# Tuning a nanobody against a bacterial ArsR-type protein

Target, a bacterial HTH arsR-type domain-containing protein: MDPWVFERAARVIRVLGHPLRLRILESLEIGERNVADLQDELEANQAVISQQLAILRAEDVVAARRDGPRGYYRIIEPKVSHILDCIRQCDLPGRNDLIPLAGLAVLGAGVGDRSDGPDGPPGRRPHP

Starting nanobody: EVQLVESGGGLVQAGGSLRLSCVASGINVETNTLAWYRQPPGNERDWVATILRERIGYADSVKGRFTVSRDNAKNTLYLQMNSLEPEDTATYYCWDLYSGIWGQGTLVTVSS

Modelled complex:
Amino acid sequence: MDPWVFERAARVIRVLGHPLRLRILESLEIGERNVADLQDELEANQAVISQQLAILRAEDVVAARRDGPRGYYRIIEPKVSHILDCIRQCDLPGRNDLIPLAGLAVLGAGVGDRSDGPDGPPGRRPHP
Amino acid sequence: EVQLVESGGGLVQAGGSLRLSCVASGINVETNTLAWYRQPPGNERDWVATILRERIGYADSVKGRFTVSRDNAKNTLYLQMNSLEPEDTATYYCWDLYSGIWGQGTLVTVSS
Repeated sequence: MDPWVFERAARVIRVLGHPLRLRILESLEIGERNVADLQDELEANQAVISQQLAILRAEDVVAARRDGPRGYYRIIEPKVSHILDCIRQCDLPGRNDLIPLAGLAVLGAGVGDRSDGPDGPPGRRPHP
Repeated sequence: EVQLVESGGGLVQAGGSLRLSCVASGINVETNTLAWYRQPPGNERDWVATILRERIGYADSVKGRFTVSRDNAKNTLYLQMNSLEPEDTATYYCWDLYSGIWGQGTLVTVSS
């Protein structure tokens, strides 16, 4: 594999390693948003949102376009969609390990309560 | 490889309706994040709508008038445009987030 591919992937992963940036990207996944939209949806300070968008833009994860006085953002890094899909499918053990078998259901161990089938449970579980 | 082909554009009177198609190959419209954009003459591309599985988002300017749908068997994305206004005049593009590929565009002209 080309070393440049690893360098780019590492930068993308590093930039996505922040909860607020992940929430911003999830919001942008279904449409373009300006800062005010993101502030309202995420209930976050406008200055903080703007700074996180600048970080994402500097790494070419999002792009901005102008619509009059407003800047609108969209995702331009295809890996974001793949990573968000992975996160939605991730069956992490919770602090409450009452369902330790969730991961086994994915492997067909005969006891899982979740699987990577075509139609997943509510939320963002389903993945092609 | 990945190819998106828009069609269905044309000349329509204000108040009219038009349905655009985007036939995809090399990707799966059922599972991919796909979007419609439009470029009015002399302007930048504007976001119109996005579909990700069962989730659909619309720009405020088209909400209630435009509807996105798809036919998984034909691997085709649709944009139903109702109550068209002259301001809707633009070249319409479909876009796939996974590949970053744009279609070639289809021109919609709305006359008064």

Numbering runs sequentially along each chain, with no antibody scheme. All structures and binding effects here come from computation, not experiment.

The site spans target helix residues E29 and I30, the G31–R33 loop, strand residues R65, R74 and I75, and a helical face bearing S81, H82, D85 and R88. The binder's framework meets the loop and strands, CDR2 covers I30, and CDR3 lies against I75 and S81. The starting nanobody is the first baseline.

## 1. I51K and G57R

In binder CDR2, I51 has no lasting contact and G57 grazes target I30. Taken as a pair, the replacements are predicted to favor binding, and they become the baseline.

The pose shifts. R57 hydrogen-bonds to the backbone of target I30, G31 and E32 and packs against I30 and R33, despite R33's like charge. K51 makes no steady contact, so arginine's reach and hydrogen-bond donors are the likelier cause.

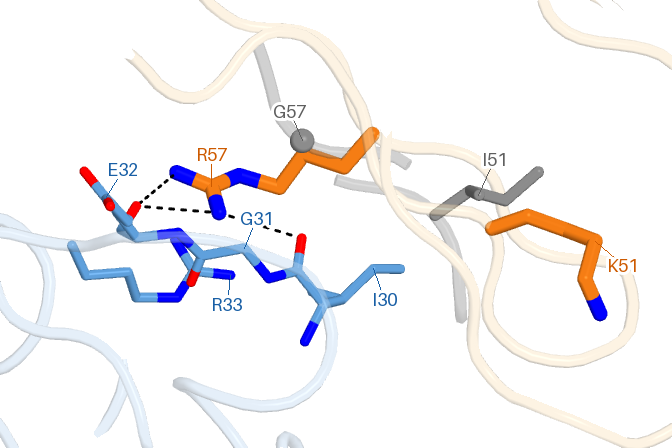
G57R and I51K near target I30–R33, with old side chains gray, new ones orange and target residues blue. In every panel, a dashed line is a polar contact in that particular model; the description keeps to bonds found in a majority of the models.

## 2. R53G, L97A and I101Y

Binder R53 (CDR2) touches target D119 and sits near R88. In CDR3, L97 rests on target E29 and S81, while I101 has no regular partner. Against the baseline, the variant is at a large predicted disadvantage.

No reliable pose emerges. Shortening two contacting side chains may remove too much surface.

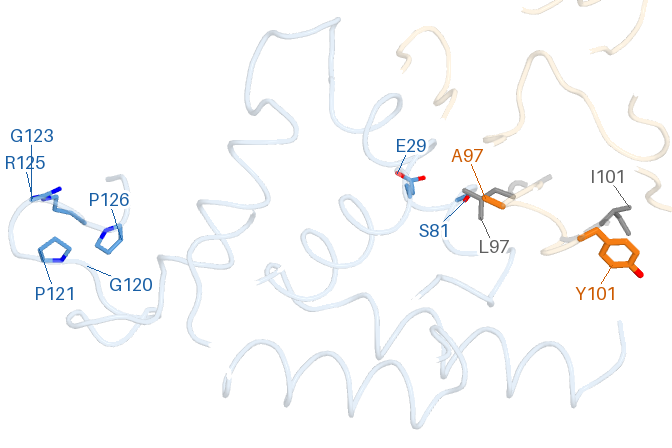
L97A and I101Y, shown with target E29 and S81.

## 3. R55T and R57G

Binder R55 (CDR2) leans on target I30, and R57 bonds to the I30–E32 backbone. Should the binder carry both replacements, its predicted affinity falls sharply.

The complex cannot be placed with confidence. Losing R57's hydrogen bonds plausibly matters, but the starting design docks with glycine there, so R55T may contribute.

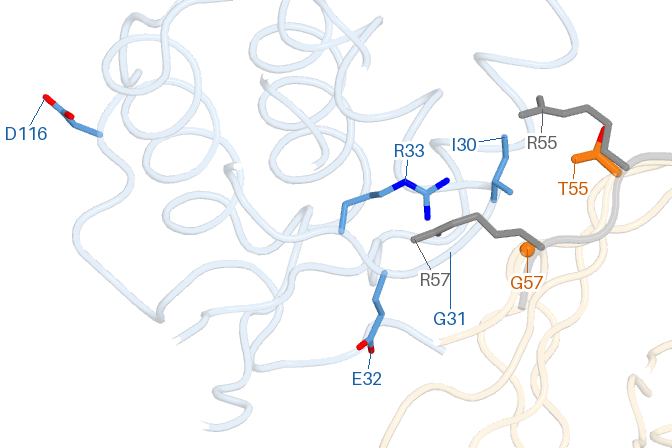
R57G and R55T beside target I30–R33.

## 4. L52H, L97R and Y98R

Binder L52 (CDR2) covers target I30, and L97 meets E29 and S81. Y98 (CDR3) lies along target S81, H82 and D85, hydrogen-bonding to the last two. The triple change badly hurts predicted binding.

Without a dependable pose, no single cause stands out. Replacing both leucines with polar residues may spoil their packing.

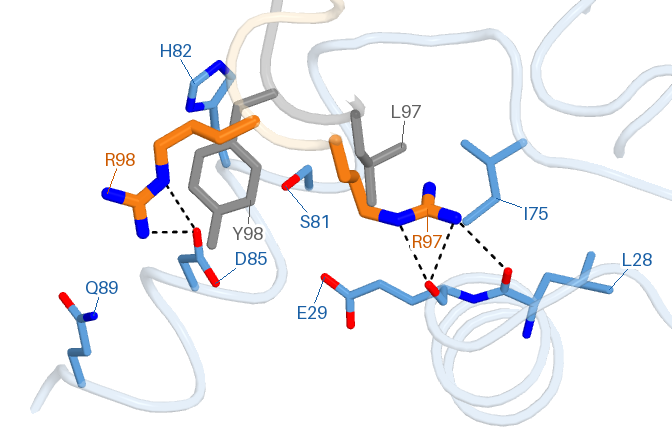
Y98R and L97R near target E29, S81, H82 and D85.

## 5. R53Y and R57F

Binder R53 touches target D119, and R57 engages the I30–R33 stretch. Introducing both aromatics is expected to lower binding greatly.

The docking is uncertain. Phenylalanine's side chain cannot donate arginine's hydrogen bonds, a possible cause.

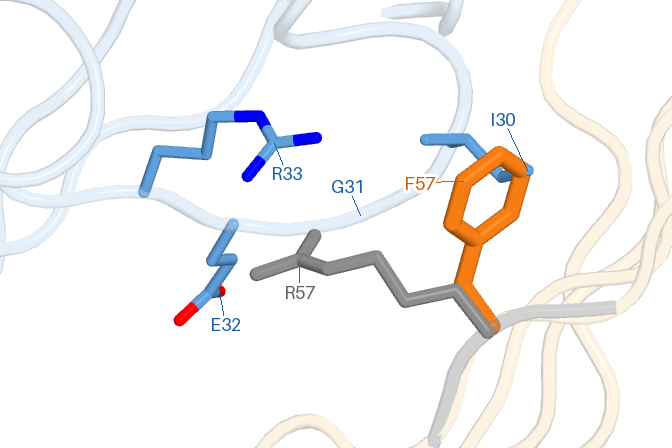
R57F beside target I30–R33.

## 6. I56T and W95R

Binder I56 (CDR2) brushes target I30, and W95 (CDR3) brushes I75. Following these replacements, the modelled complex is far less stable.

No convincing pose remains, which such light contacts hardly explain. A new positive charge near target R74 may be unwelcome.

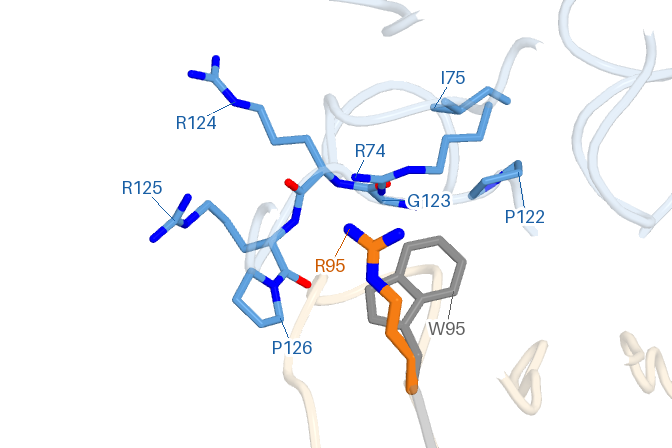
W95R near target R74 and I75.

## 7. L52V and L97N

Binder L52 sits on target I30, and L97 on E29 and S81. Taken together, the replacements appear neutral for predicted binding, so the baseline stays.

In a different pose, V52 packs against target E29. N97 hydrogen-bonds through its backbone to target R74 and also bonds to the I75 backbone, perhaps offsetting lost packing.

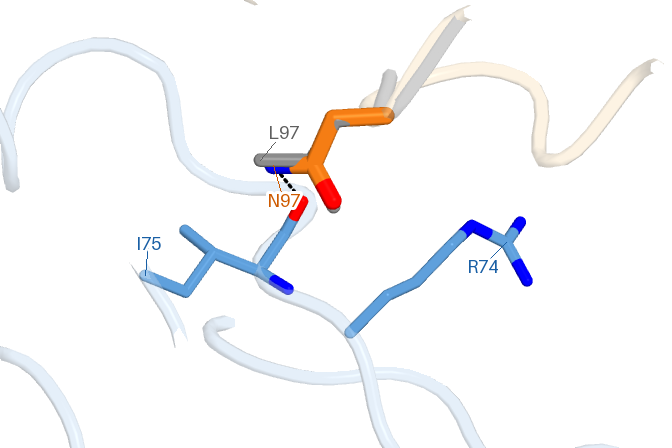
L97N with target R74 and I75.

## 8. T50K and I101E

Binder T50 (CDR2) contacts target I30, while I101 has no steady partner. In predicted binding, the baseline holds a wide advantage over this variant.

The variant finds no trustworthy pose. A long, charged lysine may fit poorly against nonpolar I30, though I101E could share responsibility.

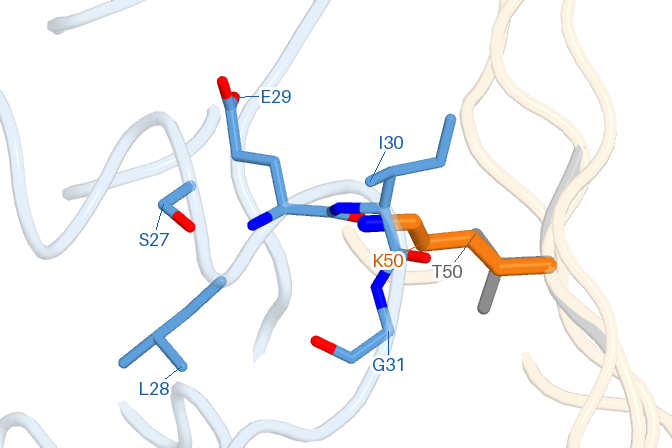
T50K facing target S27–G31.

## 9. W95S and L97Q

Binder W95 grazes target I75, and L97 packs against E29 and S81. With both replacements, predicted affinity holds about steady, and the baseline is kept.

The pose shifts and S95 has no lasting contact. Q97 hydrogen-bonds to the target E29 backbone and L52 gains packing on E29, but binder Y37 and R57 lose their bonds to target E32. Gains and losses seem to cancel.

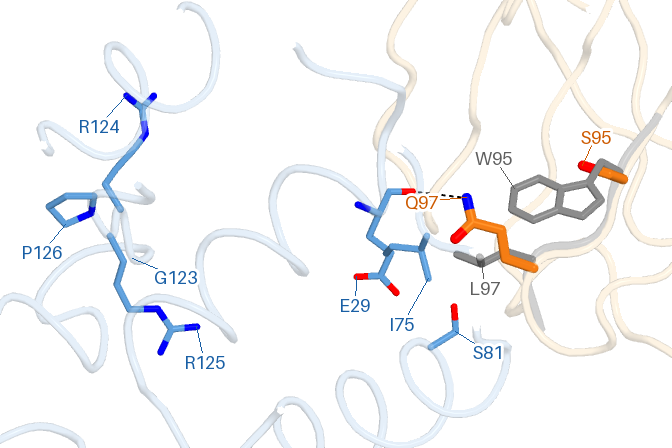
L97Q and W95S near target E29, I75 and S81.

## 10. T50L and L52M

Binder T50 and L52 both rest against target I30. The double change is computed to hurt binding severely.

No pose is credible. Both new side chains are nonpolar, so the trouble may be size or shape around I30.

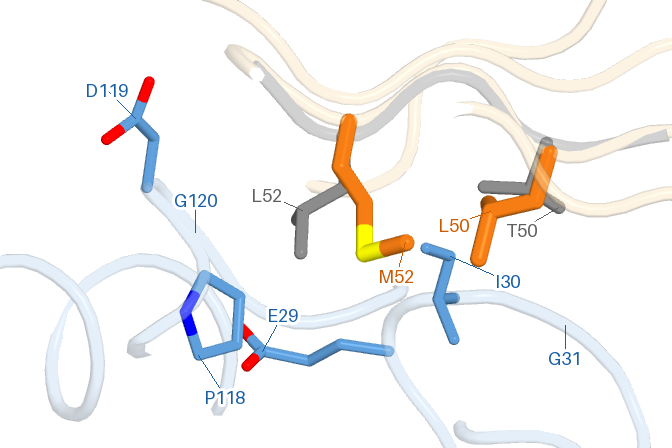
T50L and L52M around target E29–G31.

## 11. R57G and L97R

Binder R57 bonds to the target I30–E32 backbone, and L97 touches E29 and S81. Introducing this pair lowers predicted binding steeply.

The binder's placement is unresolved. Each replacement also appears in an earlier unfavorable combination, but neither is tested alone.

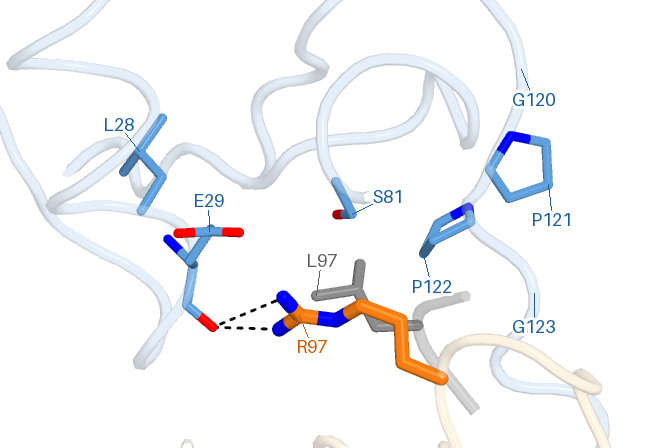
L97R near target L28, E29 and S81.

## 12. L52F, R53H and L97Y

Binder L52 contacts target I30, R53 contacts D119, and L97 contacts E29 and S81. Following the three replacements, the complex is predicted to be much less stable.

No firm pose results. Rigid rings may be too bulky where the leucines fit.

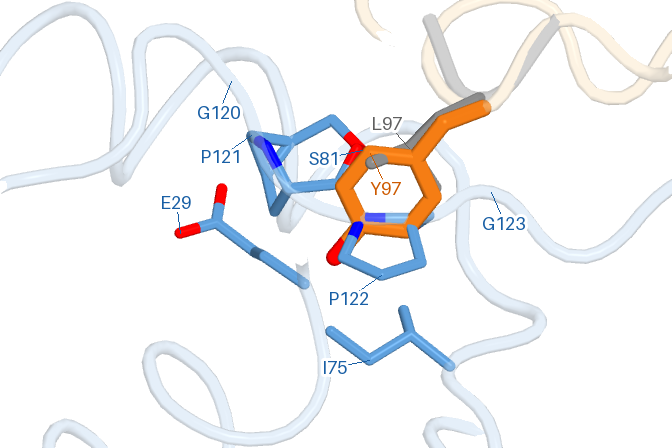
L97Y near target E29, I75 and S81.

## 13. L52F and R55K

Binder L52 and R55 both pack against target I30. Taken together, the replacements strongly disfavor modelled binding.

The docking is again unreliable. Lysine preserves the charge, so suspicion falls more on phenylalanine's bulk, without proof.

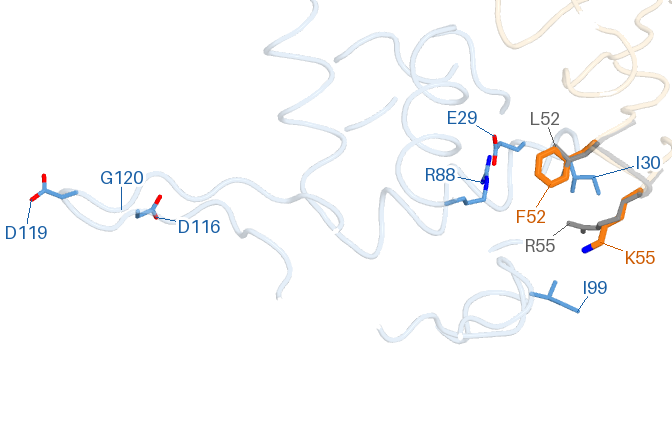
L52F and R55K near target E29, I30 and R88.

## 14. L52W and R53V

Binder L52 lies on target I30, and R53 on D119. The predicted comparison goes heavily to the baseline.

The variant has no settled pose. Tryptophan may crowd I30, while valine gives up a charge suited to the target's aspartates.

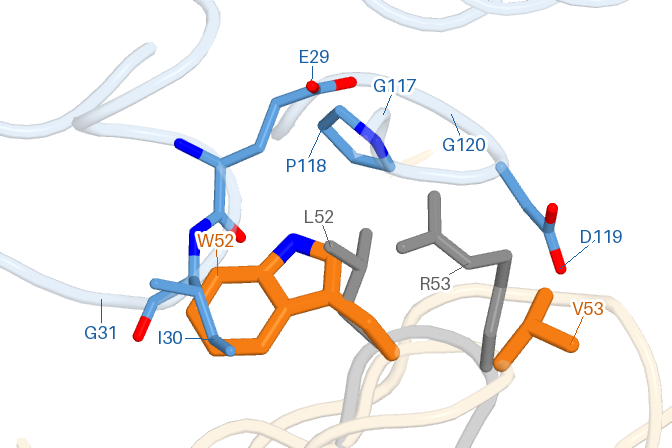
L52W and R53V with target E29, I30 and D119.

## 15. L52Y and R53L

The same binder positions change, with L52 against target I30 and R53 between D119 and R88. Should the binder carry this pair, its expected affinity drops a long way.

No pose is well supported. Removing the like charge near R88 brings no rescue, and a ring at 52 again accompanies the loss.

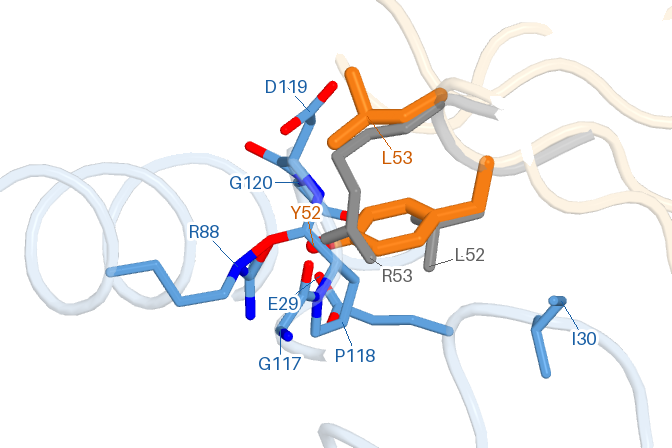
L52Y and R53L with target I30, R88 and D119.

## 16. T33V, L97M and Y98R

Binder T33 (CDR1) skims target E29, L97 meets E29 and S81, and Y98 lines S81, H82 and D85. The combined change helps predicted binding and becomes the baseline.

V33 packs against target E29, and M97 spans E29, I75 and S81. R98 keeps the S81 and H82 packing, hydrogen-bonds to S81 and forms a salt bridge with D85, although target R88 is close. As the pose shifts, binder R57 trades backbone bonds to target I30 and G31 for one to S27.

Flexible methionine and the new charge pair plausibly drive the gain. Y98R also appears in step 4, so its value seems to depend on the accompanying replacements.

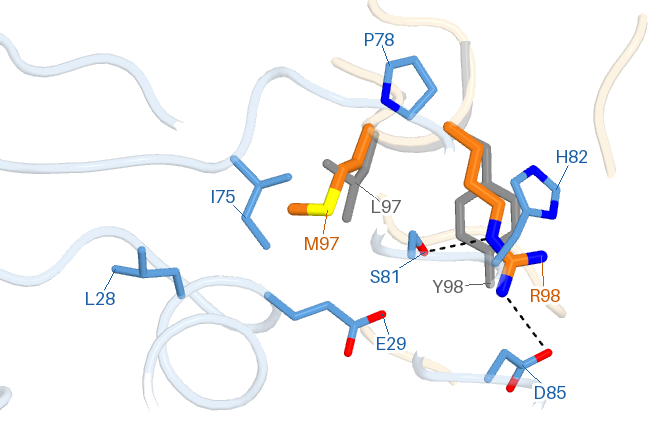
Y98R and L97M with target E29, I75, S81, H82 and D85.

## 17. V29I and N32H

Binder V29 and N32, both in CDR1, make no steady target contact. Introducing the pair raises predicted binding, and it joins the baseline.

Neither new residue holds a contact either, so the interface offers no direct explanation.

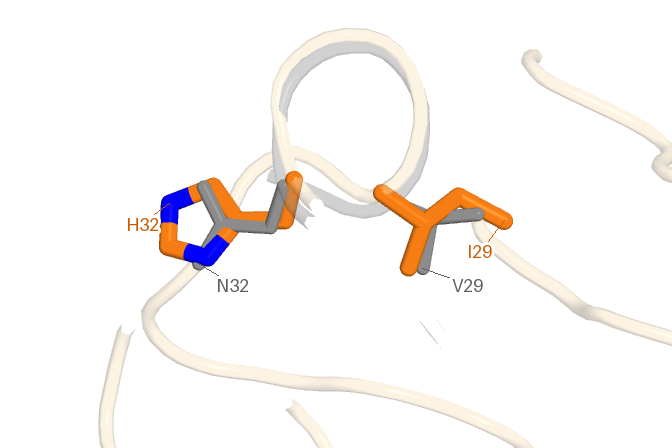
V29I and N32H, with no target residue near enough to draw.

## 18. M97L and R98Y

Binder M97 spans target E29, I75 and S81, while R98 packs against S81 and H82 and pairs with D85. Following this double reversion, the modelled complex is far less stable, and the baseline stands.

L97 keeps target I75 and S81 but loses E29. Y98 keeps S81 and H82 but lacks the salt bridge. This supports M97 and R98 as a pair without separating their contributions.

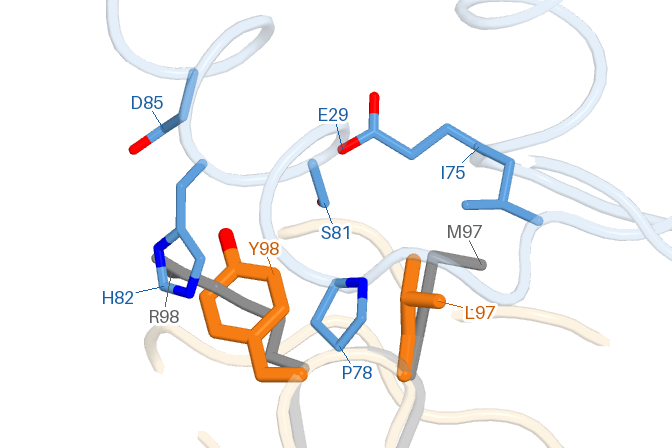
R98Y and M97L with target E29, I75, S81, H82 and D85.

## What the target wants

The best design, from step 17, carries V29I, N32H, T33V, I51K, G57R, L97M and Y98R. It is predicted to bind far better than the start, with a confidently modelled interface.

Final nanobody: EVQLVESGGGLVQAGGSLRLSCVASGINIETHVLAWYRQPPGNERDWVATKLRERIRYADSVKGRFTVSRDNAKNTLYLQMNSLEPEDTATYYCWDMRSGIWGQGTLVTVSS

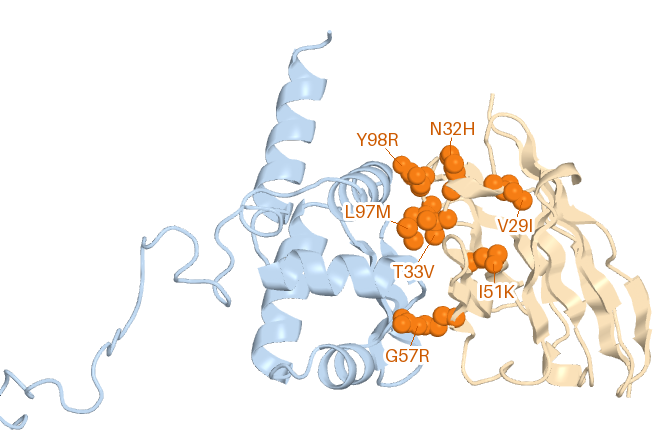
The final complex, with the target pale blue, the binder pale orange and side chains changed from the start as orange spheres.

The predictions favor compact binder residues, T50 and L52, around target I30, with R55 alongside. They favor arginine at binder 57, which finally bonds to the target S27 backbone and forms a salt bridge with E41. In CDR3, they favor flexible, nonpolar M97 across target E29, I75 and S81, together with R98, which joins binder R53 in pairing with target D85. Framework Y37 and W47 hold the target's G31–E32 loop, and binder D46 pairs with target R65.

Judging only from combined replacements, the predictions argue against larger residues at binder 50 and 52, arginine at 95, alanine, arginine or tyrosine at 97, and giving up the arginines at 53, 55, 57 or 98.